The target is a bacterial four helix bundle protein.

Target sequence: MSRDHRKLRVFVLADDLVTTIDTITQQFPVTERFGLQSQLRRAAVSVSCNIVEGSARRSTGEYLNFLNIAAGSASEARYLVELSCRLGFLREEA

Starting nanobody, numbered sequentially: QVQLVETGGGLVQTGGSLRLSCKASGRTSIIIAMGWFRQAPGKERDFVAKILKYSGFTTYADSVKGRFTISRDNASNMVYLLMNNLKPEDTAVYYCAAMDIIRFLLFLFDAYEYWGQGTQVTVSS

Predicted starting complex, target first:
């Protein structure tokens, strides 16, 4: 089985994405616990899981199929992060 | 949105040591990775080392493994590069770089969006 260095780099980042999202959403208001926080965490897990699964596949075609699924969830997660910034839920440091 | 400022560059003898520092400011909470790159005159910018902001996982270029150590202090938004056993081929401008999760989610691969101004490291024989 051939292992692409790019797949390894993306896998490591995808694995850390869930931790990053969990950490930064801890500061969200309690009123968003089952709203925005929950939705963002779910989208991040979906991105990470599909990248992890695709990275374990041997064929480029299978990898790309999983990456395409991840891209849909990534669009959702990206929107939710940007929305969280606009709503002031992600603190800006001086 | 994110500002990166490098310090710690300078002139050092072969075999010497130097520690570079990078201070991040602005919207740093969504940064997922920070790292160091270097560019010698007339050459392309080369990867040196990176560290994931929250997990602390590190990656090094083969040419610096065992000699360079990247570390972080998230409370101060600082990333460090300790360079030991320096050689003349380490002479370059060293750049701090960062990637946020929005950038990662847009492309689904590691691509750095934020860059510092660079700090010169010169290793004399």
């Amino acid at each position: 089985m051939s292992r692409d260095h790019r797949k390894l780099r993306v896998f490591v980042l995808a694995d850390d994405l869930v931790t990053t999202i969990d950490t930064i959403t801890q500061q969200f208001p309690v009123t968003e616990r089952f709203g925005l926080q929950s939705q963002l965490r779910r989208a991040a897990v979906s991105v990470s899981c599909n990248i992890v699964e695709g990275s374990a596949r041997r064929s480029t075609g299978e990898y790309l199929n999983f990456l395409n699924i991840a891209a849909g969830s990534a669009s959702e997660a990206r929107y939710l992060v940007e929305l969280s910034c606009r709503l002031g839920f992600l603190r800006e440091e001086a | 949105q994110v500002q990166l400022v490098e310090t710690g560059g300078g002139l050092v003898q072969t075999g010497g040591s130097l520690r570079l520092s990078c201070k991040a400011s602005g919207r740093t909470s969504i940064i997922i990775a920070m790292g160091w790159f270097r560019q010698a005159p007339g050459k392309e910018r080369d990867f040196v080392a990176k560290i994931l902001k929250y997990s602390g996982f590190t990656t090094y270029a083969d040419s610096v493994k065992g000699r360079f150590t990247i570390s972080r202090d998230n409370a101060s938004n600082m990333v460090y590069l300790l360079m030991n056993n320096l050689k003349p081929e380490d002479t370059a401008v060293y750049y701090c770089a960062a990637m946020d999760i929005i950038r990662f989610l847009l492309f689904l691969f590691d691509a750095y969006e934020y860059w510092g101004q660079g700090t010169q490291v010169t290793v004399s024989s």

Every structure and every effect on binding described here comes from computation, not experiment.

## Mutant 1: D110F

Should I prioritize D110F when choosing which binders to make?

No, predicted binding falls sharply. In the starting design, our first parent, D110 of CDR3 rests against the target's R9. Phenylalanine removes a negative charge beside that arginine, a plausible cost, but the mutant cannot be placed reliably enough to read its contacts. The parent stays.

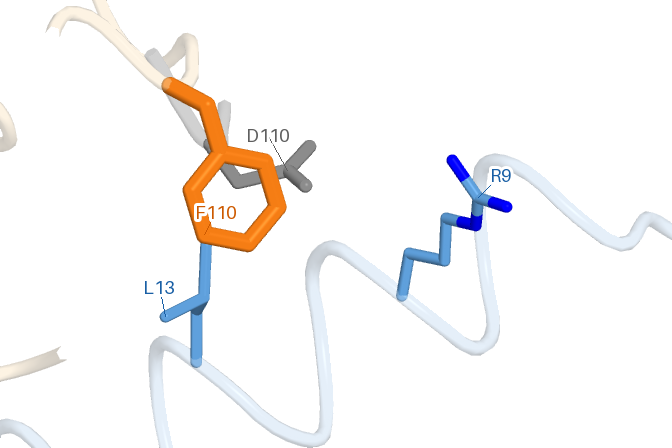
D110F near target R9 and L13, with the old side chain gray, the new one orange and target residues blue. Each close-up shows one of several predicted models, with close polar atoms joined by dashes; the text counts only contacts that most of the models share.

## Mutant 2: I32T+L52I

Weaker or stronger: the binder with I32T+L52I?

Much weaker, by prediction, so neither mutation is kept. I32 in CDR1 lies against target L13, D16 and L17, and L52 in CDR2 against V12, L13 and D16. Threonine is smaller and more polar, while isoleucine branches nearer the backbone than leucine. Either could disturb this shared patch, but no dependable pose emerges.

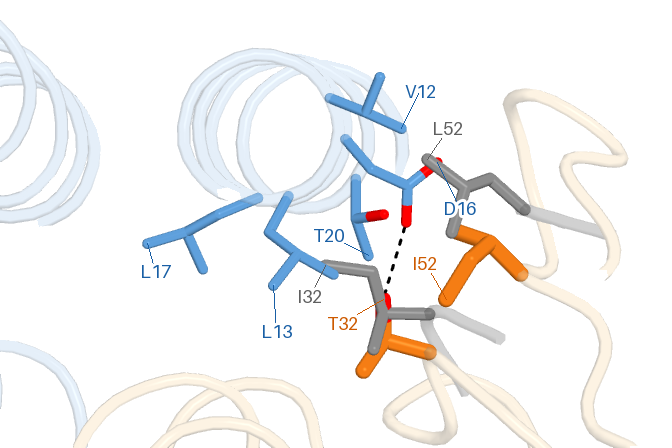
I32T+L52I with target V12, L13, D16, L17 and T20.

## Mutant 3: I101L

Is it true that I101L would leave binding unaffected?

No, it is expected to drop. I101 in CDR3 meets target L17, T20 and V81. Leucine keeps V81 but trades the others for I21, and binder L52, M99 and F104 also lose contacts. The two side chains are equal in size, so shape probably matters. I101 stays.

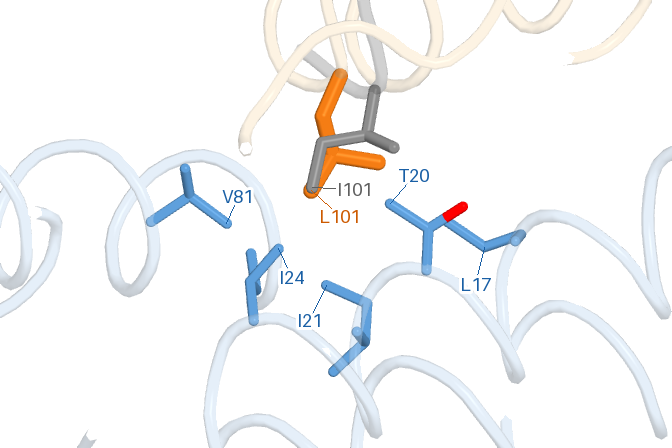
I101L with target L17, T20, I21, I24 and V81.

## Mutant 4: L105E

Tell me whether L105E affects how the binder binds the target.

It doesn't appear to in the prediction, and the parent is retained. L105 in CDR3 nestles among target L17, A74, A77 and R78. Glutamate gives up that packing for a salt bridge to R78, which also gains a backbone hydrogen bond with binder F104. These polar gains may offset the lost hydrophobic contact.

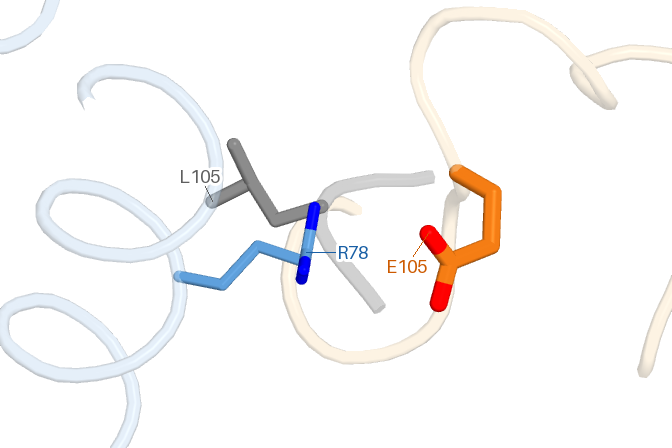
L105E beside target R78, with the parent laid onto the mutant's pose.

## Mutant 5: L108F

Would you tell me whether L108F binds more tightly or more loosely than the parent?

More loosely, the model suggests, so L108 stays. This CDR3 leucine covers target A70, A71 and A74. Phenylalanine reaches the target's I51 but leaves A71, and binder T28 loses its hydrogen bond to target E93. The larger ring may change how the binder sits against the alanine-rich helix.

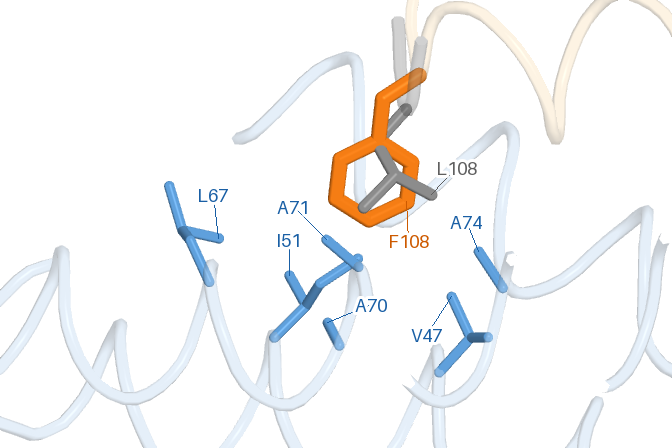
L108F with target V47, I51, L67, A70, A71 and A74.

## Mutant 6: L105I

Does L105I weaken the interaction?

Yes, the predicted loss is large, and the mutation is dropped. No trustworthy pose shows what replaces leucine's contacts with target L17, A74, A77 and R78. Isoleucine is similarly hydrophobic, so its earlier branch may fit poorly, and unlike glutamate it cannot compensate with a salt bridge.

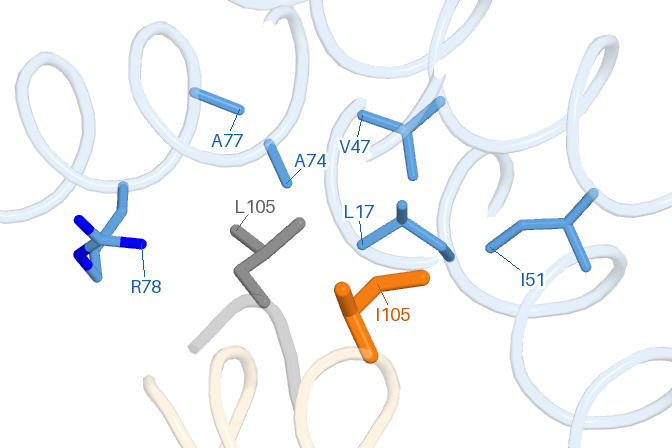
L105I laid onto the parent's pose, with target L17, A74, A77 and R78.

## Mutant 7: F57D

Should I put F57D high on my list of binders to make?

No, computed binding falls. F57 in CDR2 leans on target V12, whereas aspartate makes no lasting contact with the target. A short, charged side chain is probably a poor substitute for a ring covering a nonpolar valine. F57 stays.

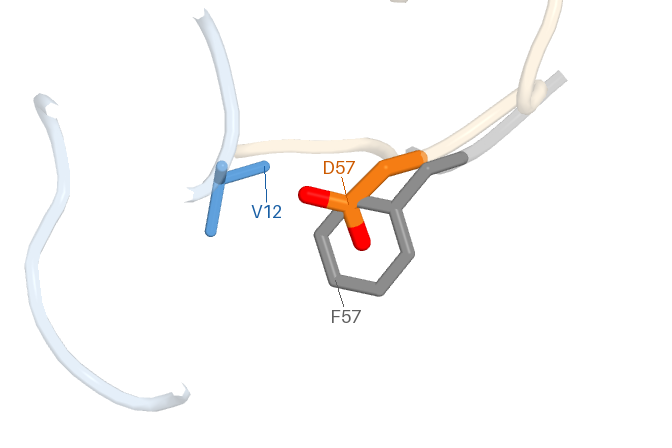
F57D beside target V12.

## Mutant 8: L105M

Weaker or stronger: the binder with L105M?

Far weaker in the prediction, so leucine remains. The pose is too uncertain to tell whether methionine reaches leucine's partners, target L17, A74, A77 and R78. Taken with isoleucine and glutamate, this suggests that hydrophobicity alone is insufficient: the site seems to need leucine's shape or a compensating interaction with R78.

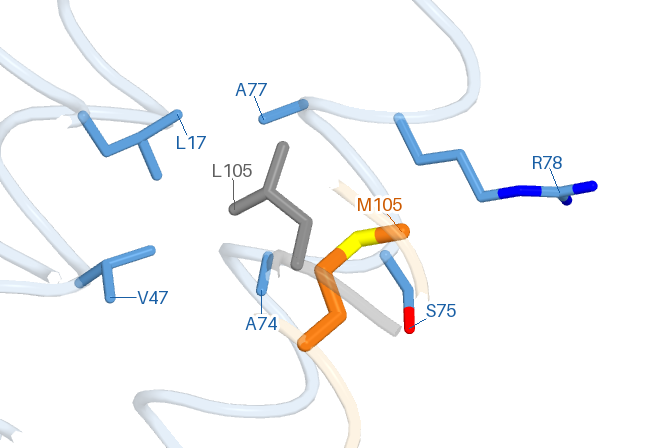
L105M with target L17, A74, A77 and R78.

## Mutant 9: Y54Q

Is it true that Y54Q would make no difference to binding?

No, predicted binding rises, and this mutant becomes the parent. Y54 in CDR2 lies along target T19, T20 and T23. Glutamine keeps T19 and T20, releases T23, and settles against D16, adding a backbone hydrogen bond there. A slimmer, polar side chain may suit this polar stretch of helix, even though binder K50 now sits near the like-charged target R9.

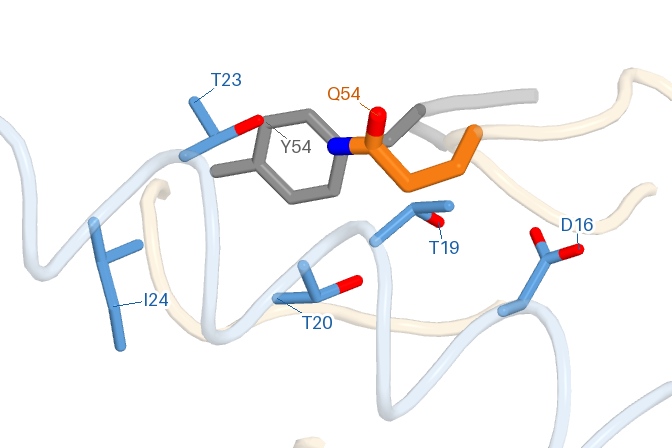
Y54Q with target D16, T19, T20, T23 and I24.

## Mutant 10: S29F+K50V

Tell me whether S29F+K50V affects binding.

It seems to: modelled binding weakens greatly, and both are discarded. S29 in CDR1 only grazes target T20 and I24, while phenylalanine presses against I24, L90, R91 and E92. In CDR2, V50 removes the like-charge pairing with target R9 but makes no stable contact. Meanwhile, binder G26 loses its backbone hydrogen bond to target E93, and binder I101 leaves target V81. These losses may outweigh the gains, though neither mutation can be singled out.

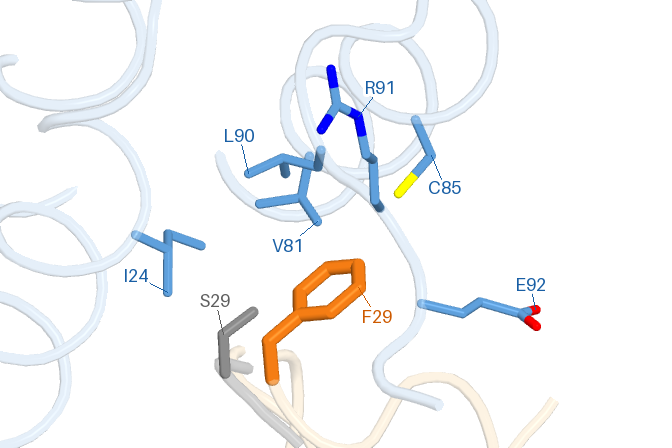
S29F with target I24, V81, C85, L90, R91 and E92.

## Mutant 11: D110F

Does D110F, made on the Y54Q parent, bind more tightly or more loosely than that parent?

Much more loosely, as computed, so D110 stays. Here the aspartate only brushes target R9 and L13. Phenylalanine lies against L13, while binder L108 loses target A71. Both backgrounds give a large loss, suggesting that negative charge near R9, or a compact side chain, is worth more than added hydrophobic contact.

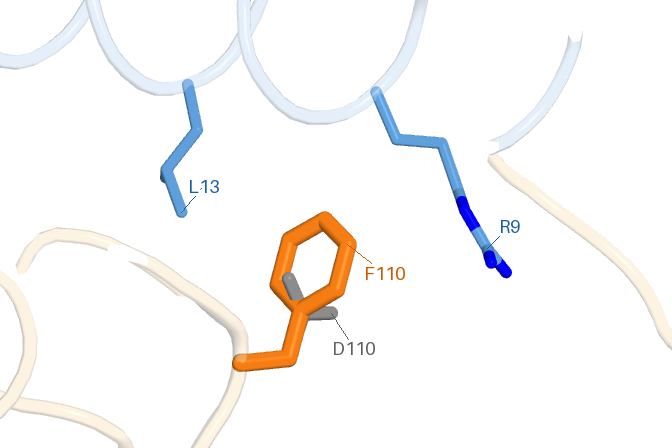
D110F with target R9 and L13.

## Mutant 12: I32L

Does I32L weaken the interaction?

No, it is predicted to tighten, and I32L joins Y54Q in the parent. Isoleucine touches target L13, D16 and L17, and leucine keeps only L13 and D16. The contacts do not explain the gain, although moving the branch away from the backbone might let CDR1 sit more comfortably.

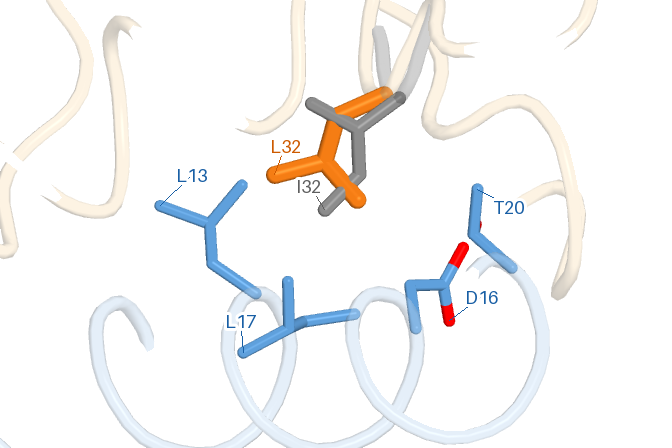
I32L with target L13, D16, L17 and T20.

## Mutant 13: A33E+F107Y

Should I prioritize A33E+F107Y?

Yes, predicted binding rises, and both mutations enter the parent. A33 in CDR1 has no lasting target contact, but glutamate forms a salt bridge with target R9, which binder K50 now also lies against. Position 107 in CDR3 makes no persistent target contact with either ring. Binder L32 and L52 lose target L13, and L108 loses target A70. The salt bridge is an appealing explanation, but neither mutation is tested alone.

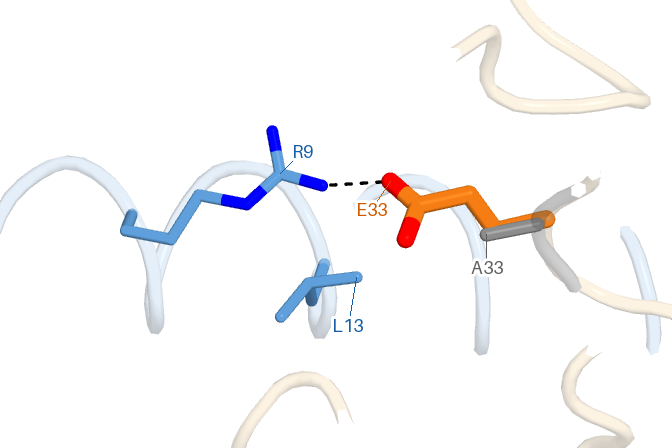
A33E with target R9 and L13.

## Mutant 14: L105I+F109N

Weaker or stronger: the binder with L105I+F109N?

Far weaker by computation, so the parent stands. I105 keeps target L17 and R78 but exchanges A74 and A77 for I21 and V81. F109 in CDR3 rests on target R9, a contact asparagine loses. The pose shifts, and binder R27 gains a salt bridge to target E93 while G26 loses its hydrogen bond there. L105I is a suspect given its earlier result, but F109N may contribute.

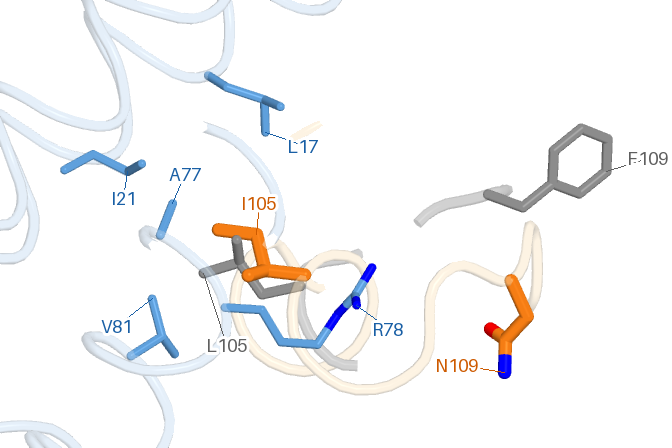
L105I+F109N with target L17, I21, A77, R78 and V81, the parent laid onto the mutant's pose.

## Mutant 15: I30V

Is it true that I30V would leave binding unaffected?

Yes, essentially, according to the prediction, and I30 is retained. Both side chains at this CDR1 position merely skim target I24 and L90, so removing a methyl group probably costs little. Binder R27 gains a hydrogen bond to the backbone of target L90 and a salt bridge to E92, without an evident net benefit.

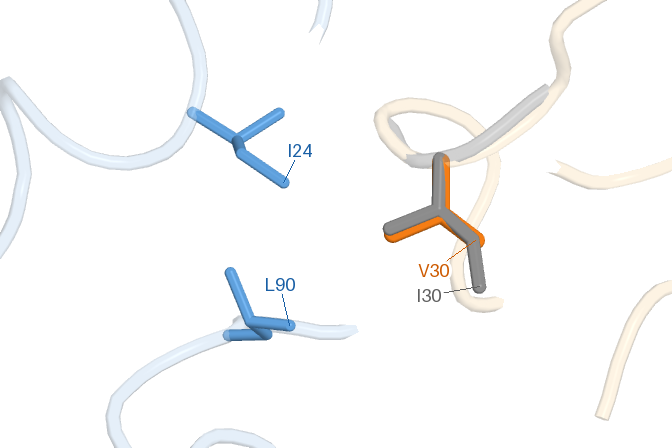
I30V with target I24 and L90.

## Mutant 16: L52F

Tell me whether L52F affects binding.

It seems to: predicted binding weakens sharply, so L52 stays. Leucine touches target V12 and D16, and phenylalanine touches V12 and L13. The salt bridge from binder E33 to target R9 disappears, as do the contacts of binder K50 with R9 and Q54 with target T19. The ring may crowd its neighbors out of position.

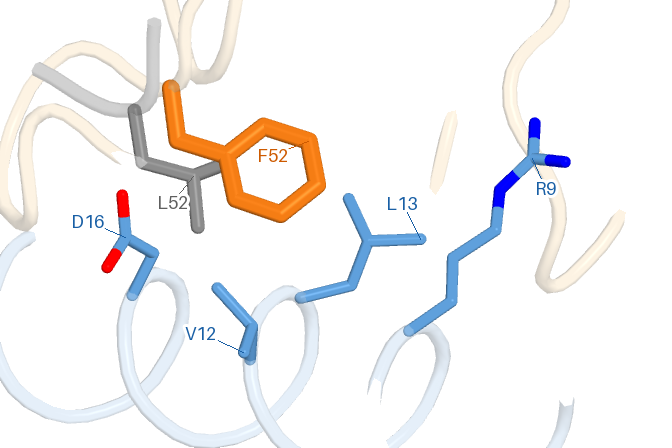
L52F with target R9, V12, L13 and D16.

## Mutant 17: M99V

Would M99V bind more tightly or more loosely than the parent?

More loosely in the model, so it is set aside. M99 in CDR3 just reaches target L13, and the shorter valine loses touch. Binder L32, L52 and F57 gain contacts, but K50, Q54 and F104 lose target R9, T19 and A14, respectively. Methionine may matter mainly as a support for the surrounding loops.

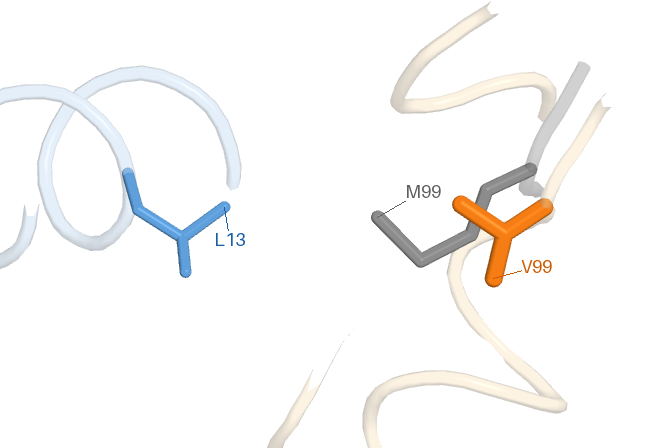
M99V beside target L13.

## Mutant 18: L32R

Does L32R weaken the interaction?

Yes, the expected loss is large, and L32 stays. Leucine lies against target D16. Arginine could in principle pair with that aspartate, yet it only grazes D16 and L13. Binder E33 loses its salt bridge to target R9, and K50 loses its packing there. A long, positive side chain probably disrupts this arrangement.

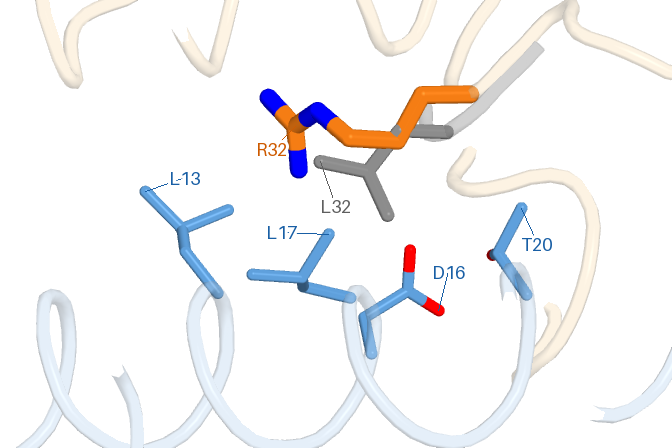
L32R with target L13, D16, L17 and T20.

## What the target wants

The best design overall is mutant 13, carrying I32L+A33E+Y54Q+F107Y. It is predicted to bind far better than the starting nanobody, with a confidently modelled interface.

Final sequence: QVQLVETGGGLVQTGGSLRLSCKASGRTSIILEMGWFRQAPGKERDFVAKILKQSGFTTYADSVKGRFTISRDNASNMVYLLMNNLKPEDTAVYYCAAMDIIRFLLYLFDAYEYWGQGTQVTVSS

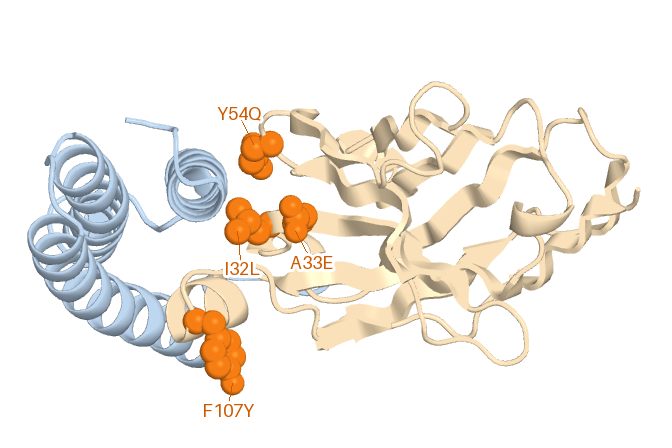
The final complex, with the target pale blue, the binder pale orange and side chains that differ from the start as orange spheres.

The predictions favor a closely fitted, hydrophobic CDR3. Binder I101, I102, F104, L105 and L108 cover a surface that includes target L13, A14, L17, I21, A71, A74, A77, R78 and V81. Isoleucine is preferred at 101, leucine at 105 and 108, and methionine at 99. Glutamate at 105 is tolerated, probably because it can pair with R78.

Around target R9, they favor acidic partners, with salt bridges from binder E33 and D110 and with F109 alongside, although E33's benefit is not separated from Y107's. Along target V12 to T20, they favor leucine at binder positions 32 and 52, the ring of F57, and polar Q54, which joins S55 in hydrogen bonding to target D16. At the edge, binder G26 and framework N77 hydrogen bond to target E93.

The predictions argue against phenylalanine at binder positions 52, 108 and 110, arginine at 32, aspartate at 57, and even conservative hydrophobic swaps at 99, 101 and 105. They give little reason to pursue an extra contact that displaces those already holding the binder in place.